# Exploring a minibinder for RanBP2, mutation by mutation

The target is a bacterial protein annotated as E3 SUMO-protein ligase RanBP2, or possibly one domain of it.

Target sequence: MSAEARIEALNKMMAAHPDDPRPRFGLALEYEKAERWEDAAQTLRDYLARADDEGNAWGRLGVALRHLGRHEEAADAYRRGIEAATRHGHPTMAGEFEDILDDF

Starting binder sequence: MTEEERFAEIALRAWEALVPIYDAYRRIVGGEVTPEAKRAIRRDARRRLERDVREIGPIDEDVDEVIEAFLDILDGLSR

Backbone model:
């Protein structure tokens, strides 16, 4: 099945279920696979505005922003990922983000 | 109805079947959904969806892939 068909399906789910932010995360994953980094970053920001992410979406936002050359924003996303991962009890994820930031 | 429109409708129905089942398991266990629970969730969601697929049109292999992909989305957000 084509990426366009999957994206259309996710948009339909967003329209049908506006209170559920999770299809936005799925949409961001499709944009990542297509290397549509600006779309991925925007979709992840929209998801993060609507959900108490446990760190995964922050890390993915950091990756997308790095691909776009937006390094200060990427560092901010990783820092927010550390806070979220720590709050939700994910110390391995928080450590991974800390290691990434050490290379900034 | 185009192939893309038919797929989008099947996907929507798969999501609608999957979400309440998954959320119920998460609420009960208070943590990570086990592989055994995921198999049960997939089976139940597929069963509910089979009637809709029949009415909309054939999409046999893609239905299982859609359910699995959506389950991966839900599970990935819990980590």
């Amino acid at each position: 099945m084509s990426a366009e068909a999957r994206i259309e399906a996710l948009n339909k789910m967003m329209a049908a279920h506006p209170d559920d932010p999770r299809p936005r995360f799925g949409l961001a994953l499709e944009y990542e696979k297509a290397e549509r980094w600006e779309d991925a970053a925007q979709t992840l920001r929209d998801y993060l505005a609507r959900a108490d992410d446990e760190g995964n979406a922050w890390g993915r936002l950091g990756v997308a922003l790095r691909h776009l050359g937006r390094h200060e924003e990427a560092a901010d996303a990783y820092r927010r990922g550390i806070e979220a991962a720590t709050r939700h009890g994910h110390p391995t994820m928080a450590g991974e983000f800390e290691d990434i930031l050490d290379d900034f | 109805m185009t192939e893309e429109e038919r797929f989008a409708e099947i996907a929507l129905r798969a999501w609608e079947a999957l979400v309440p089942i998954y959320d119920a398991y998460r609420r009960i266990v208070g943590g990570e959904v086990t592989p055994e629970a995921k198999r049960a969730i997939r089976r139940d969601a597929r069963r509910r969806l089979e009637r809709d697929v029949r009415e909309i049109g054939p999409i046999d292999e893609d239905v299982d892939e859609v359910i699995e992909a959506f389950l991966d989305i839900l599970d990935g957000l819990s980590r």

Every structure and effect on binding described here is a computational prediction, not a measurement.

## 1. W15→M

Does W15→M in the binder's first helix improve binding, or is it a liability? It's a severe predicted liability. W15 rests against the target's M13, R22 and P23, and with methionine the binder can no longer be placed reliably. The broad aromatic ring seems to be an anchor, and the starting design remains the parent sequence.

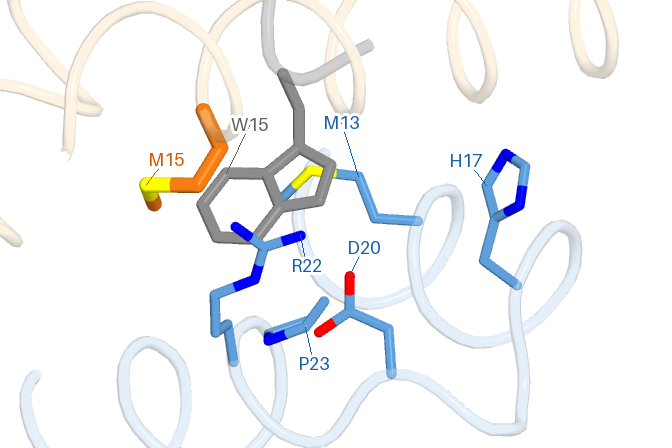
W15→M, with the old side chain in gray, the new one in orange and target residues M13, H17, D20, R22 and P23 in blue. The close-ups each come from a single predicted structure, whose polar contacts are dashed; the text follows the consensus of the predictions, so the two can differ.

## 2. A8→F

Consider the A8→F mutant: does binding drop? No, it is predicted to hold steady. On helix 1, alanine touches only the target's A9, while phenylalanine also reaches its A5, E8 and K12. The binder's L12 loses contact with that lysine, perhaps offsetting the gain, and the mutation is not kept.

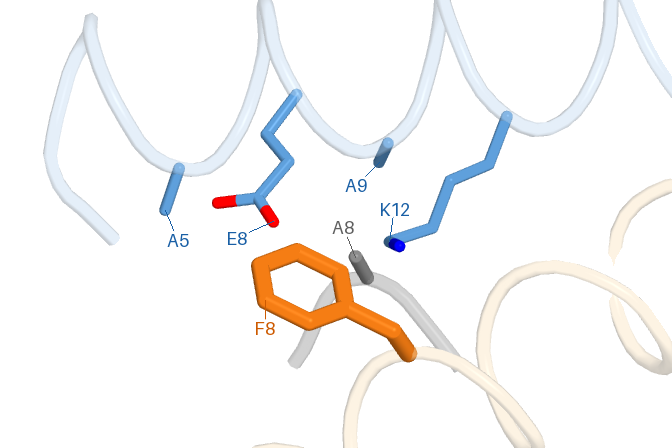
A8→F beside target residues A5, E8, A9 and K12.

## 3. E4→R

What happens when the binder carries E4→R? Predicted binding improves. Near the start of helix 1, arginine keeps glutamate's contact with target A5 and adds a salt bridge to target E8. Pairing opposite charges is the likely benefit, and this mutant becomes the parent sequence.

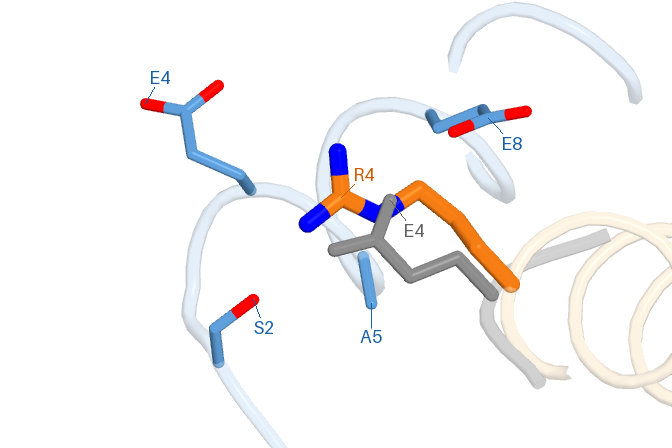
E4→R near target residues S2, E4, A5 and E8.

## 4. E9→F

Is E9→F a gain-of-affinity mutation? No, it reduces predicted affinity and is discarded. This helix 1 glutamate forms a salt bridge with target K12, whereas phenylalanine finds no lasting partner. The binder's F7, L12 and E61 also lose contacts, suggesting that the charge pair helps seat the binder.

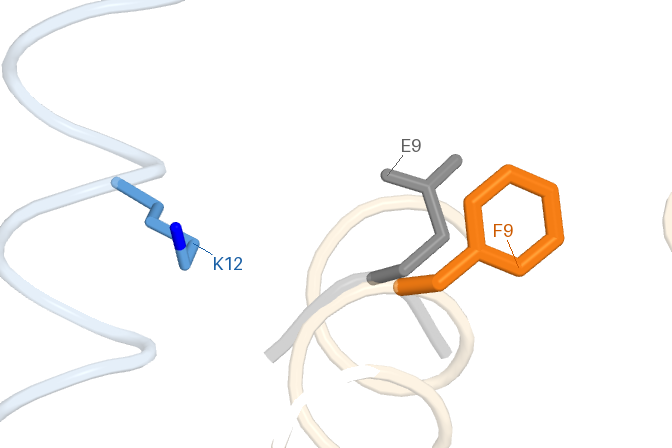
E9→F beside target residue K12.

## 5. W15→V

Does W15→V favor or disfavor binding? It strongly disfavors binding in the model, so W15 stays. As with methionine, no dependable binding arrangement emerges. Valine is hydrophobic, but probably far too small to span the target's M13, R22 and P23 as tryptophan does.

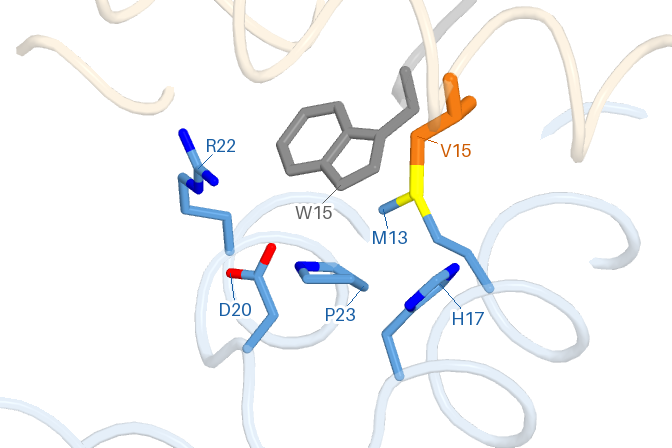
W15→V with target residues including M13, R22 and P23.

## 6. R26→E

Does R26→E improve binding, or is it a liability? It's a major predicted liability and is rejected. R26, on helix 1, only grazes target E54, and glutamate makes no stable contact. So faint a touch hardly explains the loss, though repulsion between the new acid and E54 may contribute.

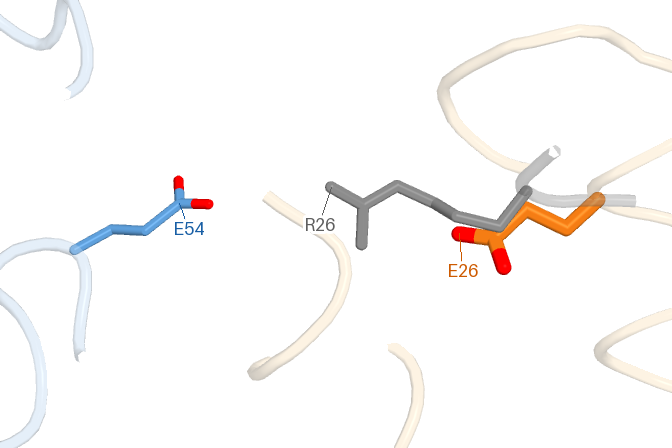
R26→E near target residue E54.

## 7. L12→V

Take the L12→V mutant: does binding drop? Yes, predicted binding drops, so leucine stays. From helix 1, L12 lies against the target's K12, M13 and A16. The shorter valine misses A16, and the salt bridge from binder E9 to target K12 disappears too. Reach appears to matter here.

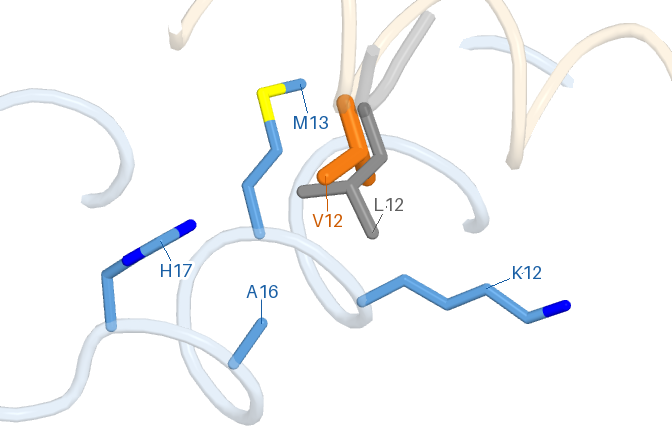
L12→V facing target residues K12, M13, A16 and H17.

## 8. E16→H

What happens to binding with E16→H? It is predicted to deteriorate sharply, and the parent sequence is unchanged. E16, on helix 1, both touches target H17 and hydrogen-bonds to it. Histidine keeps the touch but loses the bond, which is probably the valuable part.

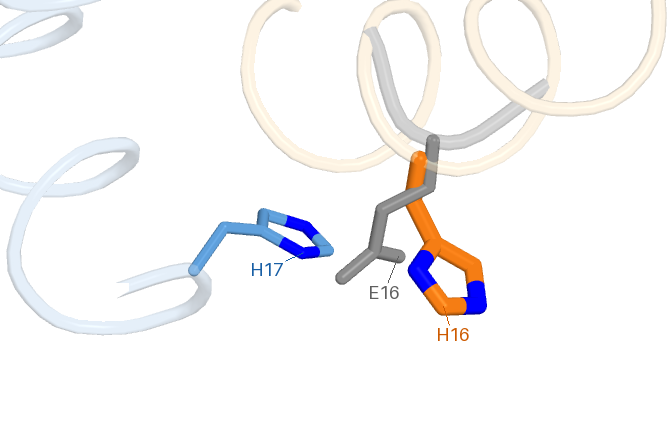
E16→H beside target residue H17.

## 9. L74→P

Is L74→P a gain-of-affinity mutation? No, it greatly reduces predicted affinity and is dropped. L74, in helix 3, leans on target R22, which proline scarcely reaches. The backbone hydrogen bond from binder G76 to target N56 also goes. Proline lacks the amide hydrogen a helix relies on, so it may distort this stretch.

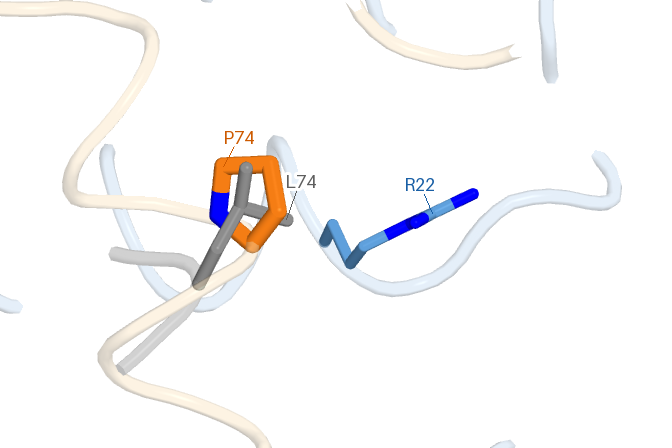
L74→P beside target residue R22.

## 10. E61→T

Does E61→T favor or disfavor binding? It does neither in the model, so E61 stays. This loop residue sits against target M1, which threonine only brushes. Elsewhere, binder R26 gains a salt bridge with target E54, and the changes may balance out.

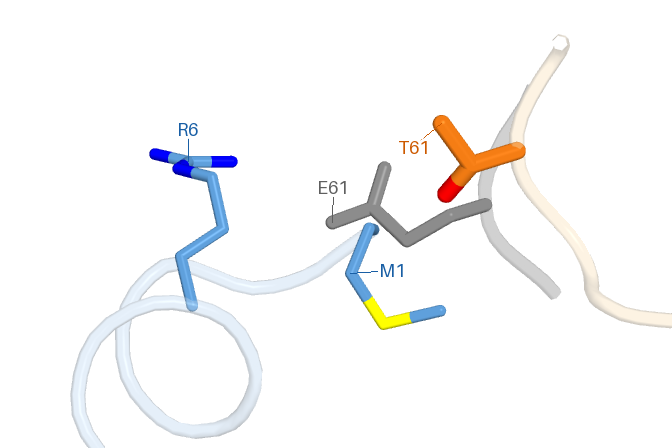
E61→T near target residues M1 and R6.

## 11. E16→L

Does E16→L improve binding, or is it a liability? It's a large predicted liability and is not kept. Leucine still touches target H17, but its side chain cannot form glutamate's hydrogen bond. Together with the histidine mutant, this suggests that filling the space is not enough.

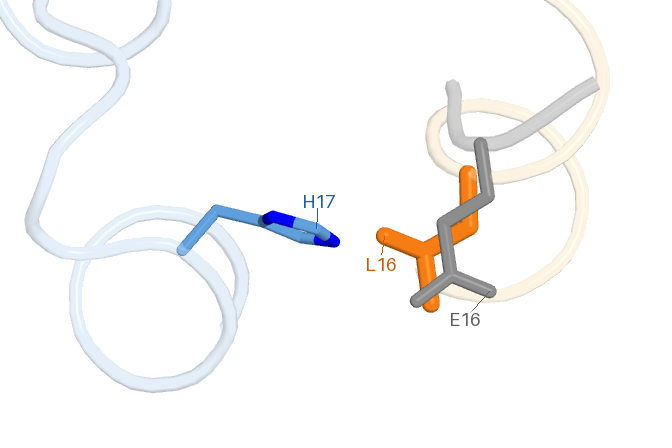
E16→L beside target residue H17.

## 12. S78→R

Consider the S78→R mutant: does binding drop? No, it is expected to hold steady. At the end of helix 3, serine has no consistent partner, and arginine merely skims the target's E54, H90 and M93. Such glancing contacts apparently add little, and S78 stays.

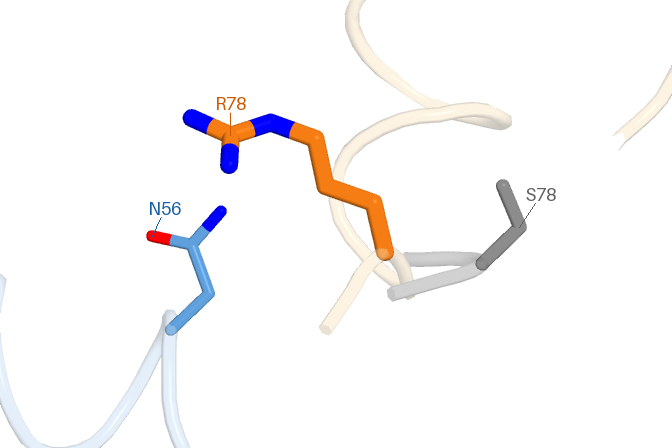
S78→R near target residue N56.

## 13. L77→M

What happens when the binder carries L77→M? Predicted binding stays level, and the parent sequence is unchanged. At this helix 3 position, both side chains nestle against the target's R22, F25 and Y47. Similar in size and both hydrophobic, they seem interchangeable here.

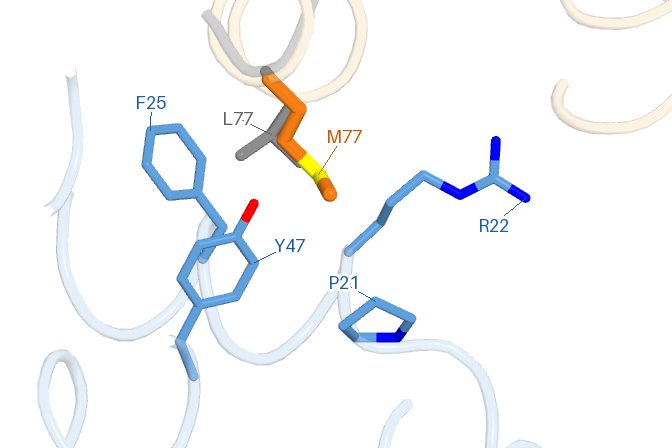
L77→M among target residues P21, R22, F25 and Y47.

## 14. L77→A

Is L77→A a gain-of-affinity mutation? Yes, predicted affinity improves greatly. Alanine still touches the target's R22 and F25, but trades leucine's packing against target Y47 for a backbone hydrogen bond to it. The binder's terminal R79 also gains backbone-to-backbone hydrogen bonds with target E54, G55 and N56.

A plausible reading is that leucine and methionine both hold the binder's tail away, while alanine lets it settle against this target loop. A77 joins R4 in the parent sequence.

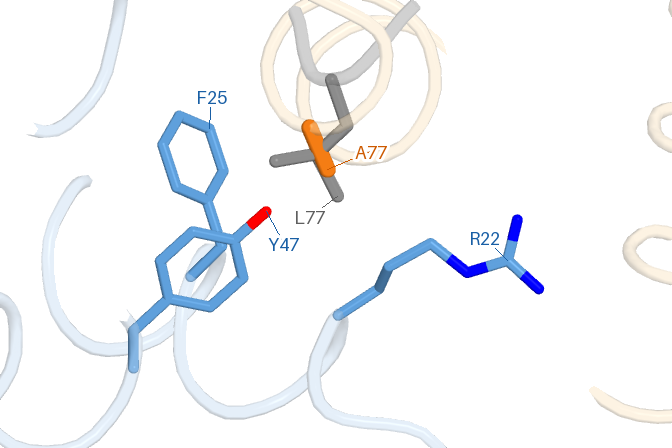
L77→A among target residues R22, F25 and Y47.

## 15. R4→M

Does R4→M favor or disfavor binding? It disfavors binding in the model, so R4 stays. Methionine gives up the salt bridge with target E8 and most of the contact with target A5. A long, flexible side chain without the charge seems insufficient.

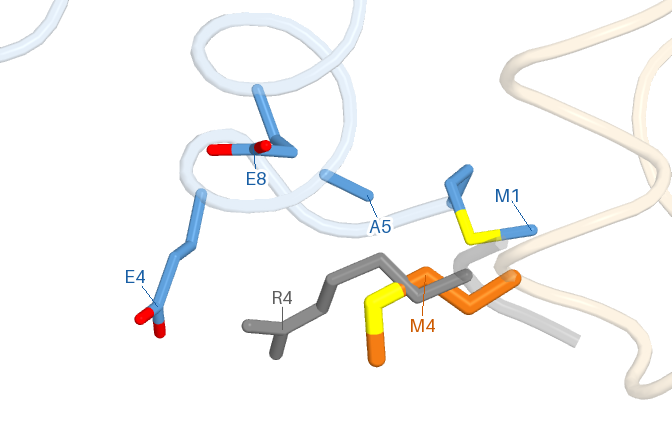
R4→M near target residues M1, E4, A5 and E8.

## 16. A8→E

Does A8→E improve binding, or is it a liability? Neither; it's predicted to be neutral, and A8 stays. Glutamate keeps the contact with target A9 and comes up against the target's own E8. The like charges carry no clear net cost, perhaps because solvent screens them.

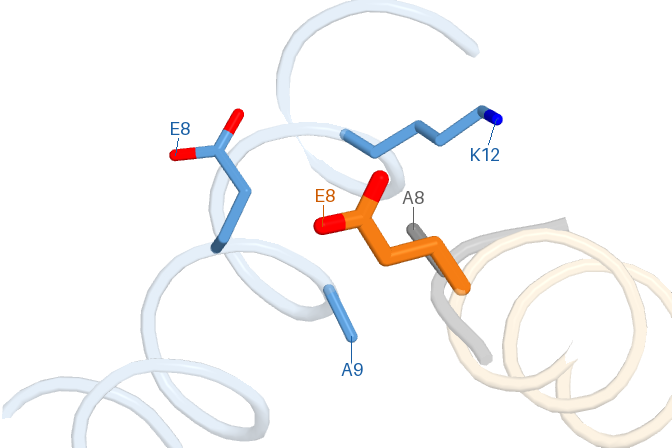
A8→E beside target residues E8, A9 and K12.

## 17. V19→Q

Take the V19→Q mutant: does binding drop? Yes, modelled binding drops, so valine stays. V19, on helix 1, lightly touches the target's D20 and R22. Glutamine adds a hydrogen bond to D20, while binder F7 loses contact with target A9. These contacts don't clearly explain the decline.

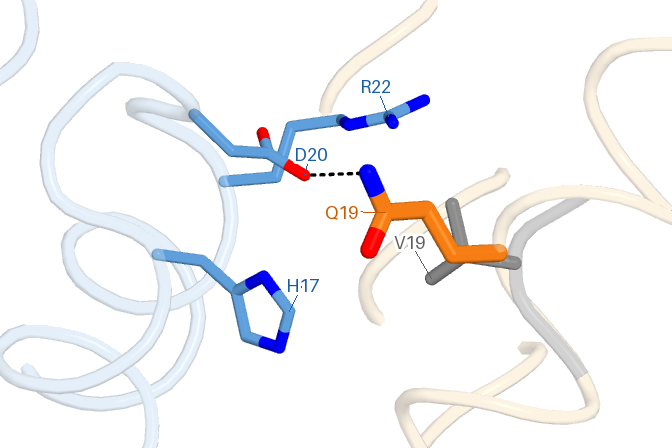
V19→Q near target residues H17, D20 and R22.

## 18. R4→Y

What happens to binding with R4→Y? It is predicted to deteriorate, and arginine is retained. Tyrosine preserves the contact with target A5 but cannot form a salt bridge with target E8. Glutamate, methionine and tyrosine all trail arginine here, pointing to positive charge as the useful feature.

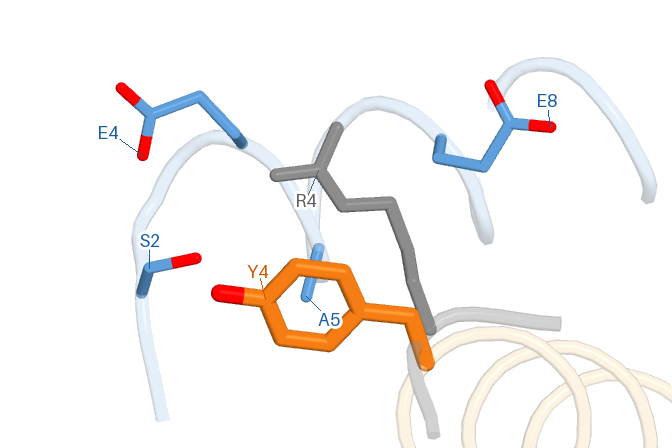
R4→Y near target residues S2, E4, A5 and E8.

## What this target wants from a binder

The best design carries E4→R/L77→A and is predicted to bind far better than the starting one.

Final binder sequence: MTERERFAEIALRAWEALVPIYDAYRRIVGGEVTPEAKRAIRRDARRRLERDVREIGPIDEDVDEVIEAFLDILDGASR

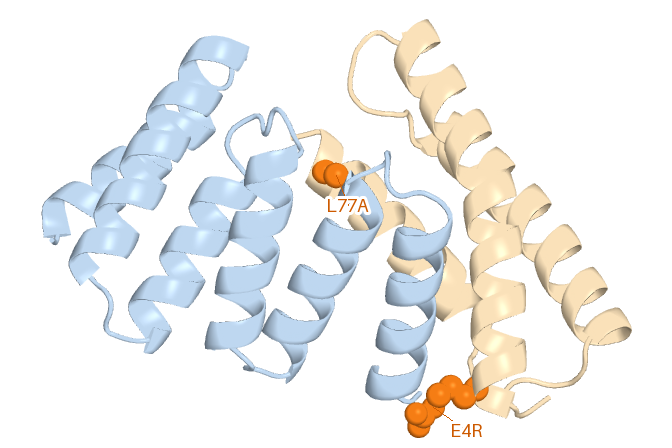
The final complex, with the target in pale blue, the binder in pale orange and the side chains changed by E4→R/L77→A as orange spheres.

Along the binder's first helix, the predictions favor tryptophan at 15, spanning target M13, R22 and P23, and leucine at 12, reaching target A16. Around these they favor matched polar partners: arginine at 4 for target E8, glutamate at 9 for target K12 and glutamate at 16 for target H17. Arginine also does much better than glutamate at 26, for less certain reasons.

On helix 3, they favor leucine over proline at 74, against target R22, and a small side chain at 77, which appears to let the binder's backbone bond with target Y47 and the stretch from E54 to N56. The binder's F7, F70 and I73 supply further packing, and its D23 forms a salt bridge with target R22, but these positions are untested.

The predictions argue against shrinking binder residues 12 or 15, removing the polar partners, or putting glutamine at 19. The mutations tried at 8, 61 and 78 make little difference. Extra side-chain contact is no guarantee of stronger predicted binding, and the largest gain here comes from making a side chain smaller.